Engineer: The target is a DUF3293 domain-containing protein from Actinomycetes.

Target sequence: MDNTRASATPRNWAGYQQAVVDIRLADRTVRVVPGPQGTAEGHFPEPAGRTIHVITACNPYGRTASAEDNGRAQALLFEEIGRRRLAWWPAAGGTVCGAHVEESAALVGLSDAEARELGRHFGQDAVFAWTPDAWRLLSCSSDETAVSGWTMSTQQPRDPGSCLT

Starting minibinder sequence: MLSAEIIERAKKVAEKQGPNAKYMFDYFIKQIEELEDRNADDDDDDDLDFIDFLQRVLMKIMDRYEEEQ

The two are predicted to dock like this:
């Protein structure tokens, strides 16, 4: 970890900017795909328009972890969700092609600062923040934010088991 | 090790809390069951410790959900 306040660009920032996120809503799974800034296509699933943060505990510190280590980390993330009594949906983030998929959680009830801190706690370089008008990538270690638009479509759920290998 | 009582408790809590709580509890239960199946013939101290960890975390989560009522 860089030891300066001004550390700006996390590891793999470009990869995070291209990631897609599947969210298992009550009646369907949807995929959120980043798009040109200003694009917002689809029904935002939080009716009050509150920010949905997407956070994983898998593969901390930018390193592929064992299935057991990822399972332990995700169990601790679920404990935090329960402890804070956050509204949430199961989620999975990864590449468009599906070659890399990480189990995640889509959370409601956090500020951006709280979401950055939770991501840091689990060794993550970045978290997502989704609002009706924007899809944002938040650095966990700085104030850096990348802003894009978004498109939502209905998808088959990704296999969250790849996070546990 | 994973008892019917824990499974039944998880079902009842999830029934009150909704499908996302059910997904969470099923995540723990599935992991414990897979570890128990892997460990059926022999004990592996690391697997038994992980099963115990998962059970304790699941119980803590259920305790917190039950406290809201």
């Amino acid at each position: 970890m860089d030891n300066t306040r001004a550390s700006a660009t996390p590891r793999n920032w470009a990869g995070y900017q291209q990631a897609v996120v599947d969210i298992r809503l009550a009646d369907r799974t949807v995929r959120v795909v980043p798009g040109p800034q200003g694009t917002a296509e689809g029904h935002f699933p939080e009716p009050a328009g509150r920010t949905i943060h997407v956070i994983t505990a898998c593969n901390p510190y930018g390193r592929t972890a064992s299935a057991e280590d990822n399972g332990r980390a995700q169990a601790l993330l679920f404990e935090e969700i329960g402890r804070r009594r956050l509204a949430w949906w199961p989620a999975a983030g990864g590449t468009v092609c599906g070659a890399h998929v990480e189990e995640s959680a889509a959370l409601v009830g956090l500020s951006d600062a709280e979401a950055r801190e939770l991501g840091r706690h689990f060794g993550q370089d970045a978290v997502f923040a989704w609002t009706p008008d924007a899809w944002r990538l938040l650095s966990c270690s700085s104030d850096e934010t990348a802003v894009s638009g978004w498109t939502m479509s209905t998808q088959q759920p990704r296999d969250p088991g790849s996070c546990l290998t | 090790m994973l008892s019917a009582e824990i499974i039944e408790r998880a079902k009842k809590v999830a029934e009150k809390q909704g499908p996302n709580a059910k997904y969470m509890f099923d995540y723990f239960i599935k992991q414990i069951e897979e570890l128990e199946d892997r460990n059926a013939d022999d004990d592996d101290d690391d697997d038994l410790d992980f099963i115990d960890f998962l059970q304790r975390v699941l119980m803590k989560i259920m305790d917190r959900y039950e406290e809201e009522q």

All structures and binding outcomes here are computed predictions, not laboratory measurements.

Trial 1 changes the binder's Q to R at position 31 and F to Y at position 53. What happens?

Analyst: Q31 grazes target G71, while F53 rests against target R72 and L76. Predicted binding is greatly reduced, and no reliable bound arrangement emerges. The added hydroxyl may suit that nonpolar contact poorly, but the new arginine could also be responsible.

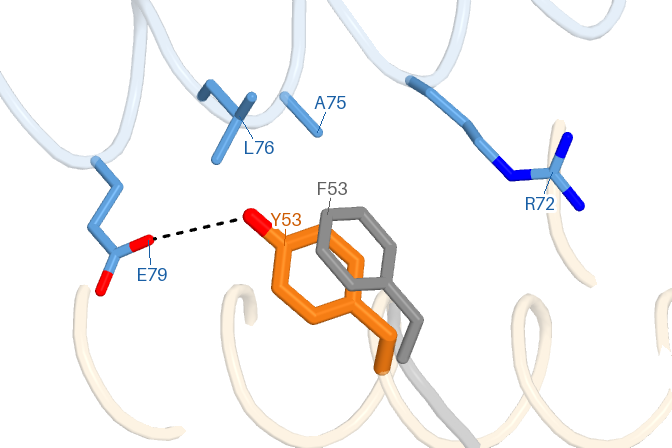
F to Y at position 53, with the old side chain gray, the new one orange and target R72, A75, L76 and E79 blue. Here and below, any dashes link polar atoms that lie close in one sampled model; the discussion ignores those that don't recur across predictions.

Engineer: Trial 2 is R to I at position 64. Where does that arginine sit?

Analyst: On the binder's third helix, against the similarly charged target R83. The variant is a far better predicted binder and becomes the baseline. I64 still touches R83, so it probably keeps the packing while removing the repulsion.

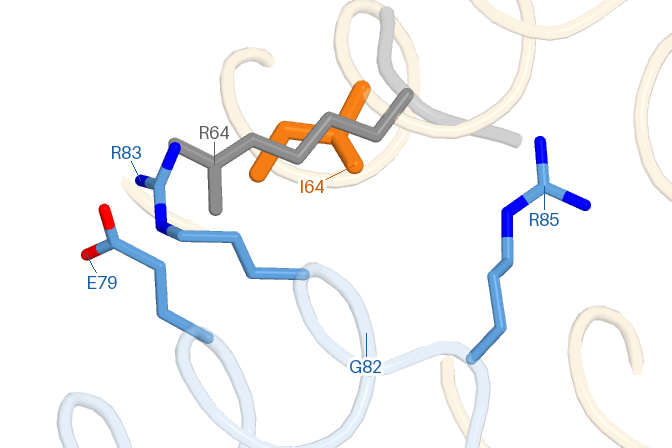
R to I at position 64, beside target E79, G82, R83 and R85.

Engineer: What about trial 3, F to M at position 28 and E to Y at position 68?

Analyst: F28, on the second helix, covers target A75 and F78, and binder E68 forms a salt bridge with target R85. The pair underperforms in silico. Y68 lies against R85 and hydrogen bonds to the target's G82 backbone, but M28 reaches only F78. Losing the ring's broad surface may be the cost.

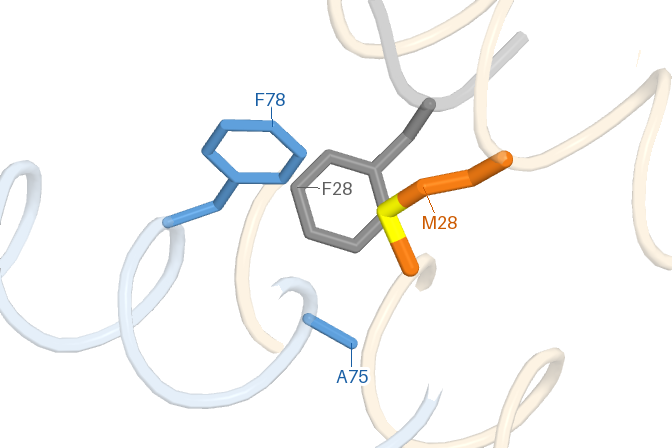
F to M at position 28, with target A75 and F78.

Engineer: Trial 4 pairs Y to F at position 65 with E to Y at position 68.

Analyst: Y65 touches target G82 and R85, with a backbone hydrogen bond to the latter, and binder E68 pairs with R85's charge. Predicted binding is improved, and both mutations enter the baseline. F65 keeps only G82, while Y68 again meets R85 and bonds to the G82 backbone. That fit may be worth more than an exposed salt bridge, which would point to M28 as the trouble in trial 3, although Y68 is not isolated.

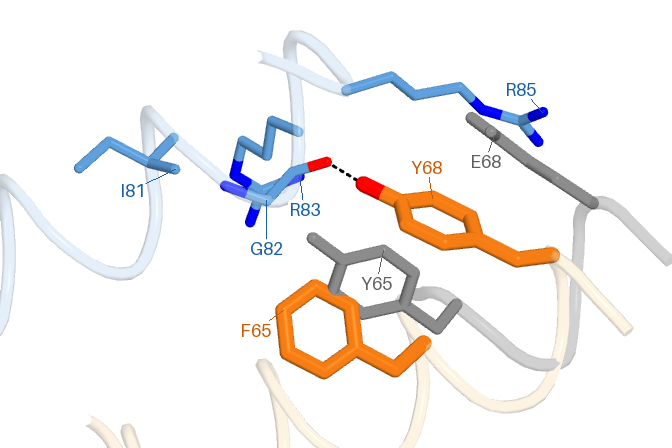
E to Y at position 68 and Y to F at position 65, near target I81, G82, R83 and R85.

Engineer: Trial 5 makes F to Y at position 28, F to L at position 53 and V to L at position 57.

Analyst: All face one target helix: F28 at A75 and F78, F53 at R72 and L76, and V57 at A75. This is a much poorer predicted binder, with no dependable placement. The patch may need particular shapes as well as hydrophobicity.

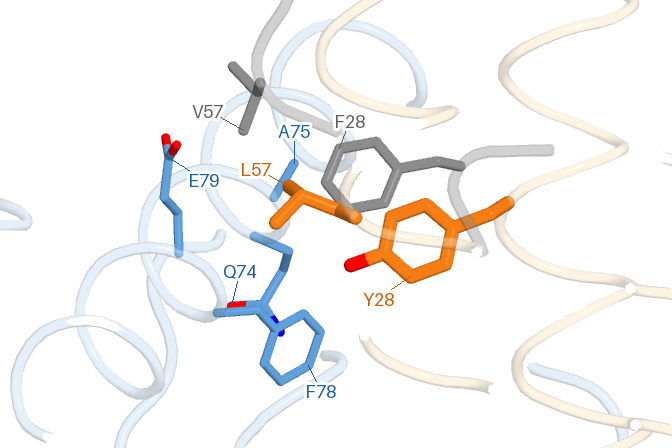
F to Y at position 28 and V to L at position 57, near target Q74, A75, F78 and E79.

Engineer: How does trial 6, K to R at position 60, fare?

Analyst: K60 only brushes target E79 and R83. Predicted binding is essentially unchanged, so lysine stays. R60 forms a salt bridge with E79 but also approaches the positive R83, and the effects may cancel.

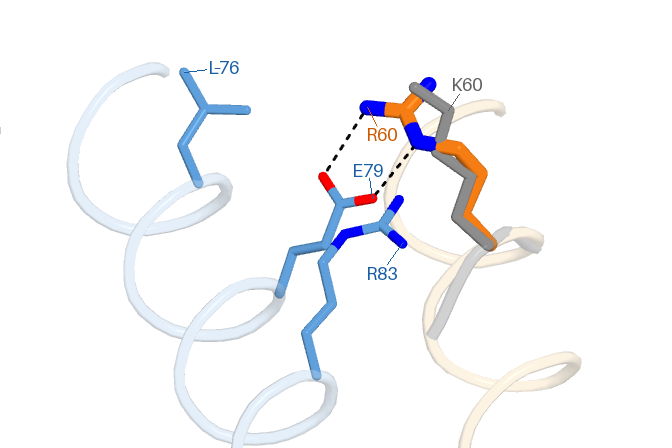
K to R at position 60, with target L76, E79 and R83.

Engineer: Trial 7 combines Y to F at position 23, F to L at position 28 and I to R at position 64.

Analyst: Y23 touches target R24 and P90 and hydrogen bonds to E103. F28 covers target A75 and F78, and I64 meets target G82 and R83. The combination is predicted to impair binding severely. F23 loses the hydrogen bond, L28 keeps its partners, and R64 retains only R83. Trial 2 makes the returning arginine a likely contributor.

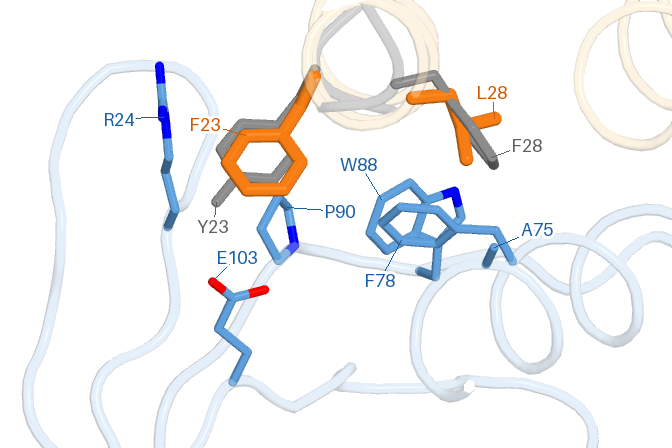
Y to F at position 23 and F to L at position 28, near target R24, A75, F78, P90 and E103.

Engineer: Trial 8 brings Y to W at position 27, D to P at position 43 and F to Y at position 65.

Analyst: Y27 contacts target Q74, F78 and E103 and hydrogen bonds to the G71 backbone. D43 lies in a loop with no lasting target contact, and F65 touches target G82. The variant outperforms the baseline in silico and replaces it. W27 spreads across G71, Q74, A75 and F78 and hydrogen bonds to E103, while P43 and Y65 add no contacts. The larger ring is a plausible cause, though proline could also help by stiffening the loop.

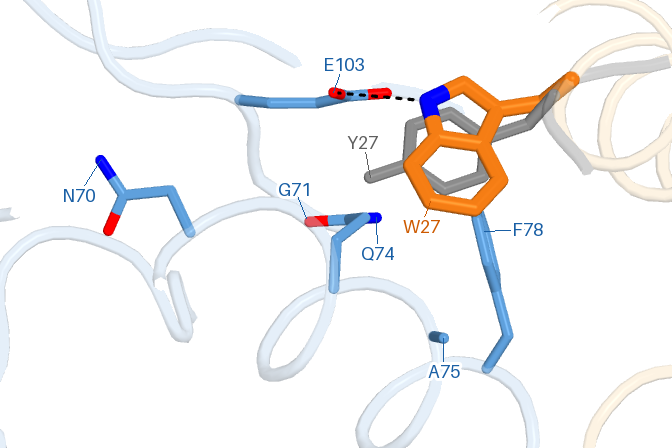
Y to W at position 27, among target G71, Q74, A75, F78 and E103.

Engineer: In trial 9, it is D to N at position 26, K to R at position 30 and Y to M at position 68.

Analyst: D26 and K30 have no consistent target partners, while Y68 engages target G82 and R85. Predicted binding is about the same, and the baseline stands. N26 hydrogen bonds to target S162 and the L164 backbone, R30 skims target P160, and M68 keeps R85 but loses the G82 bond. Gains may offset that loss, or contacts near the target's chain end may be worth little.

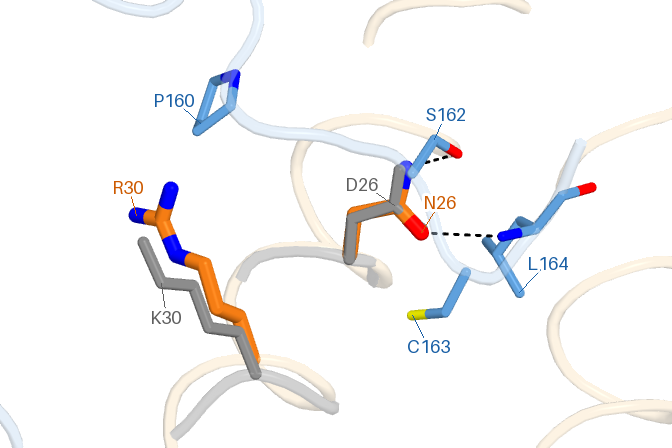
D to N at position 26 and K to R at position 30, near target P160, S162, C163 and L164.

Engineer: Trial 10 has F to L at position 50, L to Y at position 54 and I to L at position 61.

Analyst: F50 lies over target E68, G71 and R72, L54 just reaches target A75, and I61 meets target F78 and E79. The variant roughly matches the baseline in silico and is not kept. L50 gives up G71, Y54 covers G71 and A75, and L61 keeps the same partners, so the packing seems merely redistributed.

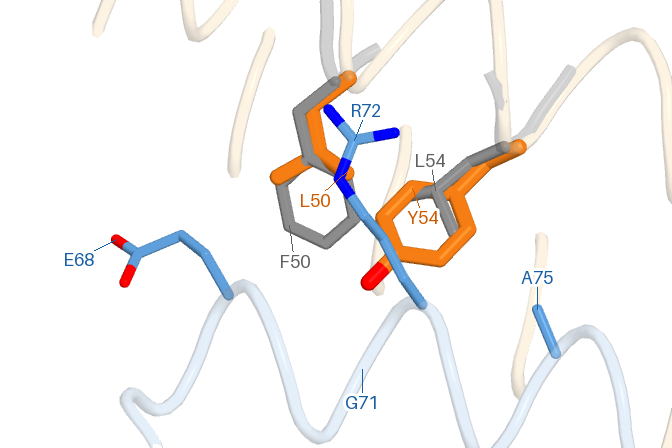
F to L at position 50 and L to Y at position 54, near target E68, G71, R72 and A75.

Engineer: And trial 11, K to E at position 22?

Analyst: K22 makes no persistent contact with the target. Predicted binding is effectively unchanged, and lysine remains. E22 finds no partner either, which probably explains why reversing the charge matters little.

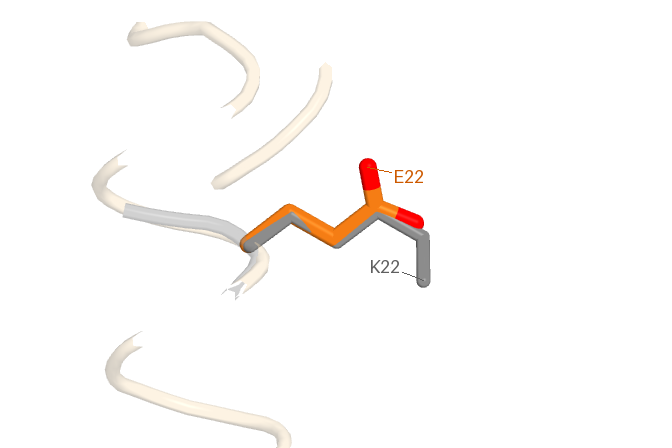
K to E at position 22, with no target residue close enough to draw.

Engineer: Trial 12 makes N to I at position 20, Y to Q at position 23 and I to H at position 64.

Analyst: N20 hydrogen bonds to the target's W88 backbone and nestles against W88, W89 and P90. Y23 touches target R24 and P90, and I64 meets target G82 and R83. Predicted binding is sharply reduced. The binder shifts, none of the new residues holds a contact, and Y68 loses target G82 and R85. These positions may jointly hold the binder in register.

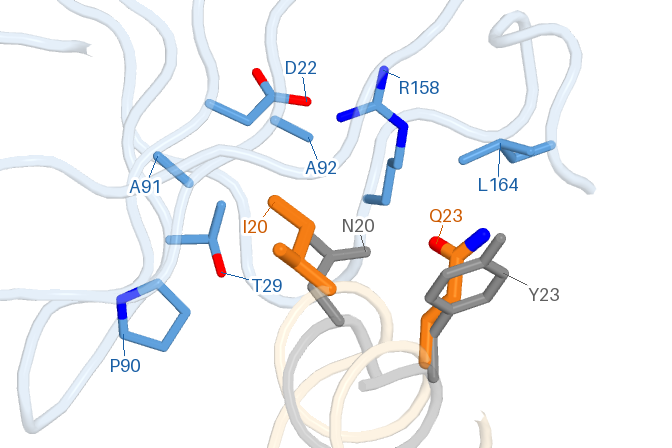
N to I at position 20 and Y to Q at position 23, with the old binder overlaid on the new pose near target D22, T29, P90, A91 and A92.

Engineer: Trial 13 is F to I at position 28, D to E at position 46 and F to V at position 53.

Analyst: F28 and F53 cover target A75, F78, R72 and L76 between them, while D46 grazes target E68. The design underperforms heavily in silico. E46 still grazes E68, but I28 loses steady contact and V53 scarcely reaches R72. These smaller, branched side chains probably cannot fill the space the rings leave.

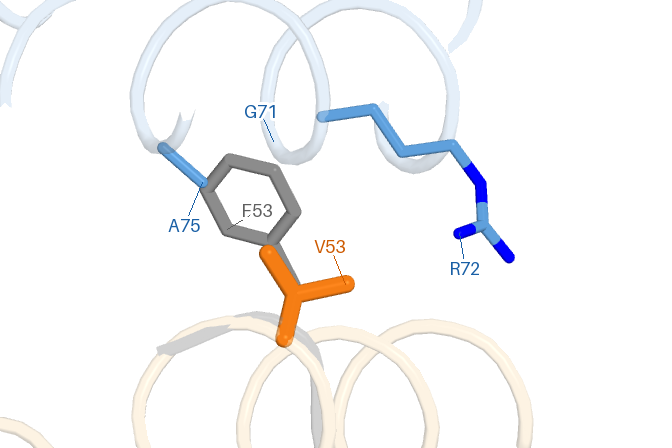
F to V at position 53, with the old binder overlaid on the new pose near target G71, R72 and A75.

Engineer: What does L to Y at position 54 do alone, in trial 14?

Analyst: L54 has only marginal contact with target A75. Predicted binding holds about level, so leucine stays. Y54 lies against target G71 and A75 and hydrogen bonds to the R72 backbone, but binder F50 loses G71. The neighbours may be competing for the same surface.

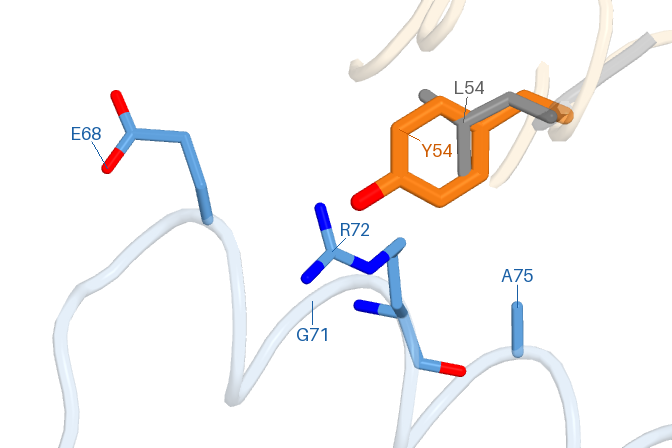
L to Y at position 54, beside target E68, G71, R72 and A75.

Engineer: Trial 15 combines F to W at position 53, K to Y at position 60 and Y to I at position 65.

Analyst: F53 sits on target R72 and L76, K60 on target E79, and Y65 on target G82. The result is a far poorer predicted binder that cannot be placed with confidence. Tryptophan may be too bulky here, but there are no contacts to confirm that.

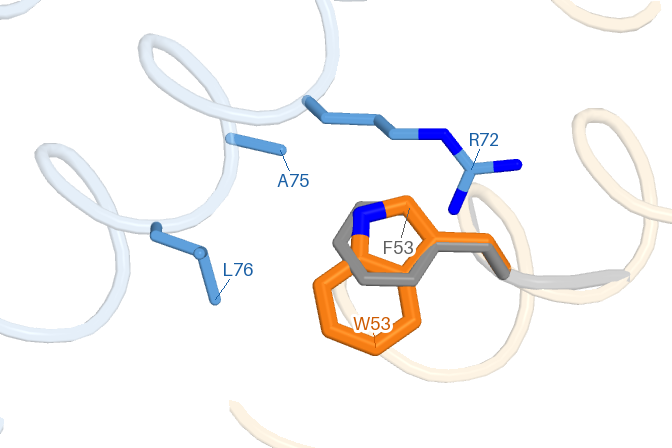
F to W at position 53, overlaid on the earlier design's pose near target R72, A75 and L76.

Engineer: Trial 16 has N to Q at position 20, F to Y at position 53 and I to V at position 64.

Analyst: N20 bonds to the target's W88 backbone, F53 rests on target R72 and L76, and I64 meets target G82 and R83. These mutations are predicted to impair binding greatly. Q20 still touches target W88 and W89 but lacks the hydrogen bond, Y53 only skims the helix, and V64 meets target R85 instead. Even conservative changes seem to add up when each loosens a close fit.

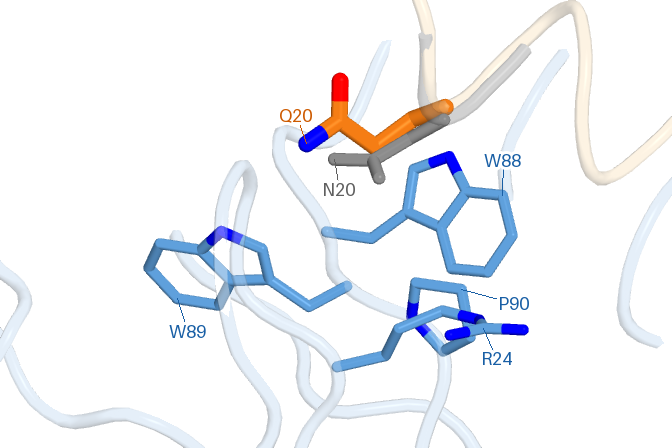
N to Q at position 20, with target R24, W88, W89 and P90.

Engineer: Trial 17 makes F to L at position 50, F to L at position 53 and V to F at position 57.

Analyst: The original residues line the target helix, F50 at E68, G71 and R72, F53 at R72 and L76, and V57 at A75. Predicted binding is much reduced, with no trustworthy complex. Since L50 is tolerated in trial 10, suspicion falls more on positions 53 and 57.

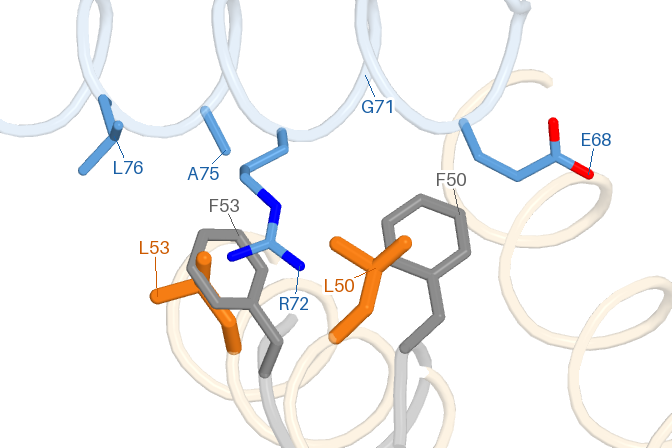
F to L at positions 50 and 53, near target E68, G71, R72, A75 and L76.

Engineer: What of trial 18, F to Q at position 53 and I to E at position 61?

Analyst: F53 contacts target R72 and L76, and I61 contacts target F78 and E79. The pair underperforms by a wide margin in silico, leaving the binder's placement uncertain. Polar groups probably suit this surface poorly, and E61 could also repel E79.

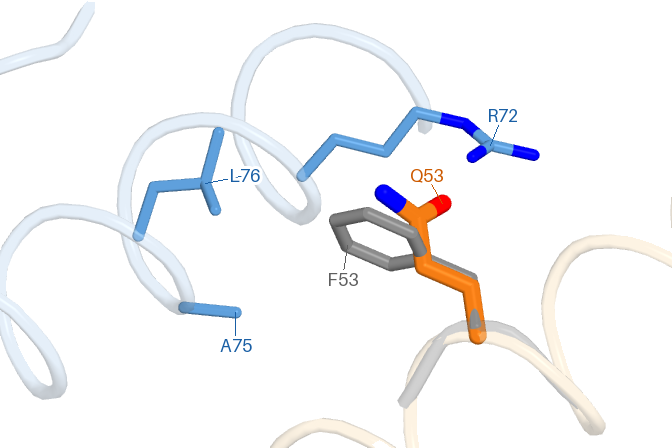
F to Q at position 53, overlaid on the earlier design's pose near target R72, A75 and L76.

Engineer: Trial 19 is N to P at position 20, F to W at position 50 and F to M at position 53.

Analyst: N20 bonds to the target strand at W88, while F50 and F53 cover the target helix between E68 and L76. This is a much poorer predicted binder, without a convincing bound structure. Proline cannot replace asparagine's side-chain hydrogen bond, and the other mutations may disturb the packing, but their effects cannot be separated.

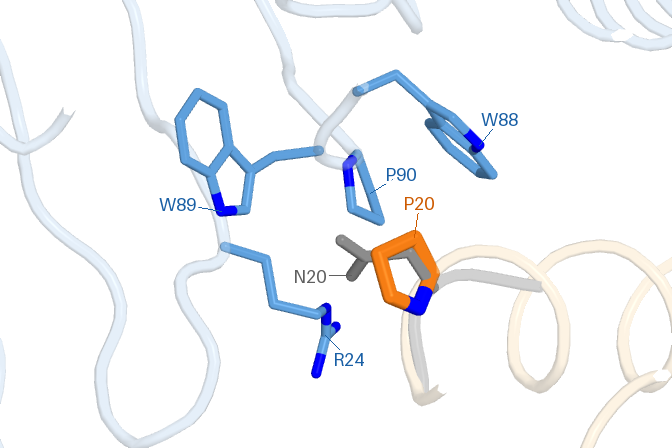
N to P at position 20, overlaid on the earlier design's pose near target R24, W88, W89 and P90.

Engineer: Which design comes out best overall?

Analyst: The one from trial 8, a far better predicted binder than the start, with a confidently modelled interface. It carries Y to W at position 27, D to P at position 43, R to I at position 64 and E to Y at position 68. Position 65 is back to its original tyrosine.

Final sequence: MLSAEIIERAKKVAEKQGPNAKYMFDWFIKQIEELEDRNADDPDDDDLDFIDFLQRVLMKIMDIYEEYQ

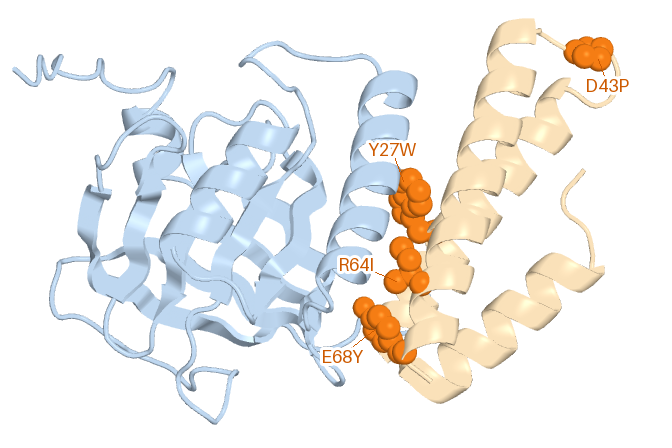
The final complex, with the target pale blue, the binder pale orange and side chains that differ from the start as orange spheres.

Engineer: So what does this target want from a binder?

Analyst: The predictions favor an aromatic and aliphatic face along the target helix from E68 to R83. Binder W27 and F28 cover target A75 and F78, with W27 also bonding to target E103, while F50, F53, V57 and I61 pack along the same helix. The clearest single lesson is isoleucine rather than a positive arginine at position 64, opposite target R83. At the edges, the favored design uses N20 and Y68 to hydrogen bond to the target backbone at W88 and G82, and Y23 to cover target R24 and P90.

The predictions also favor keeping phenylalanine at positions 28 and 53, asparagine at 20 and tyrosine at 23. Every variant replacing one of them is a poorer predicted binder, though always with other mutations alongside. They argue against shrinking those central rings or putting polar groups on the nonpolar face, and they show no clear reward for extra contacts from positions 26, 54 or 60.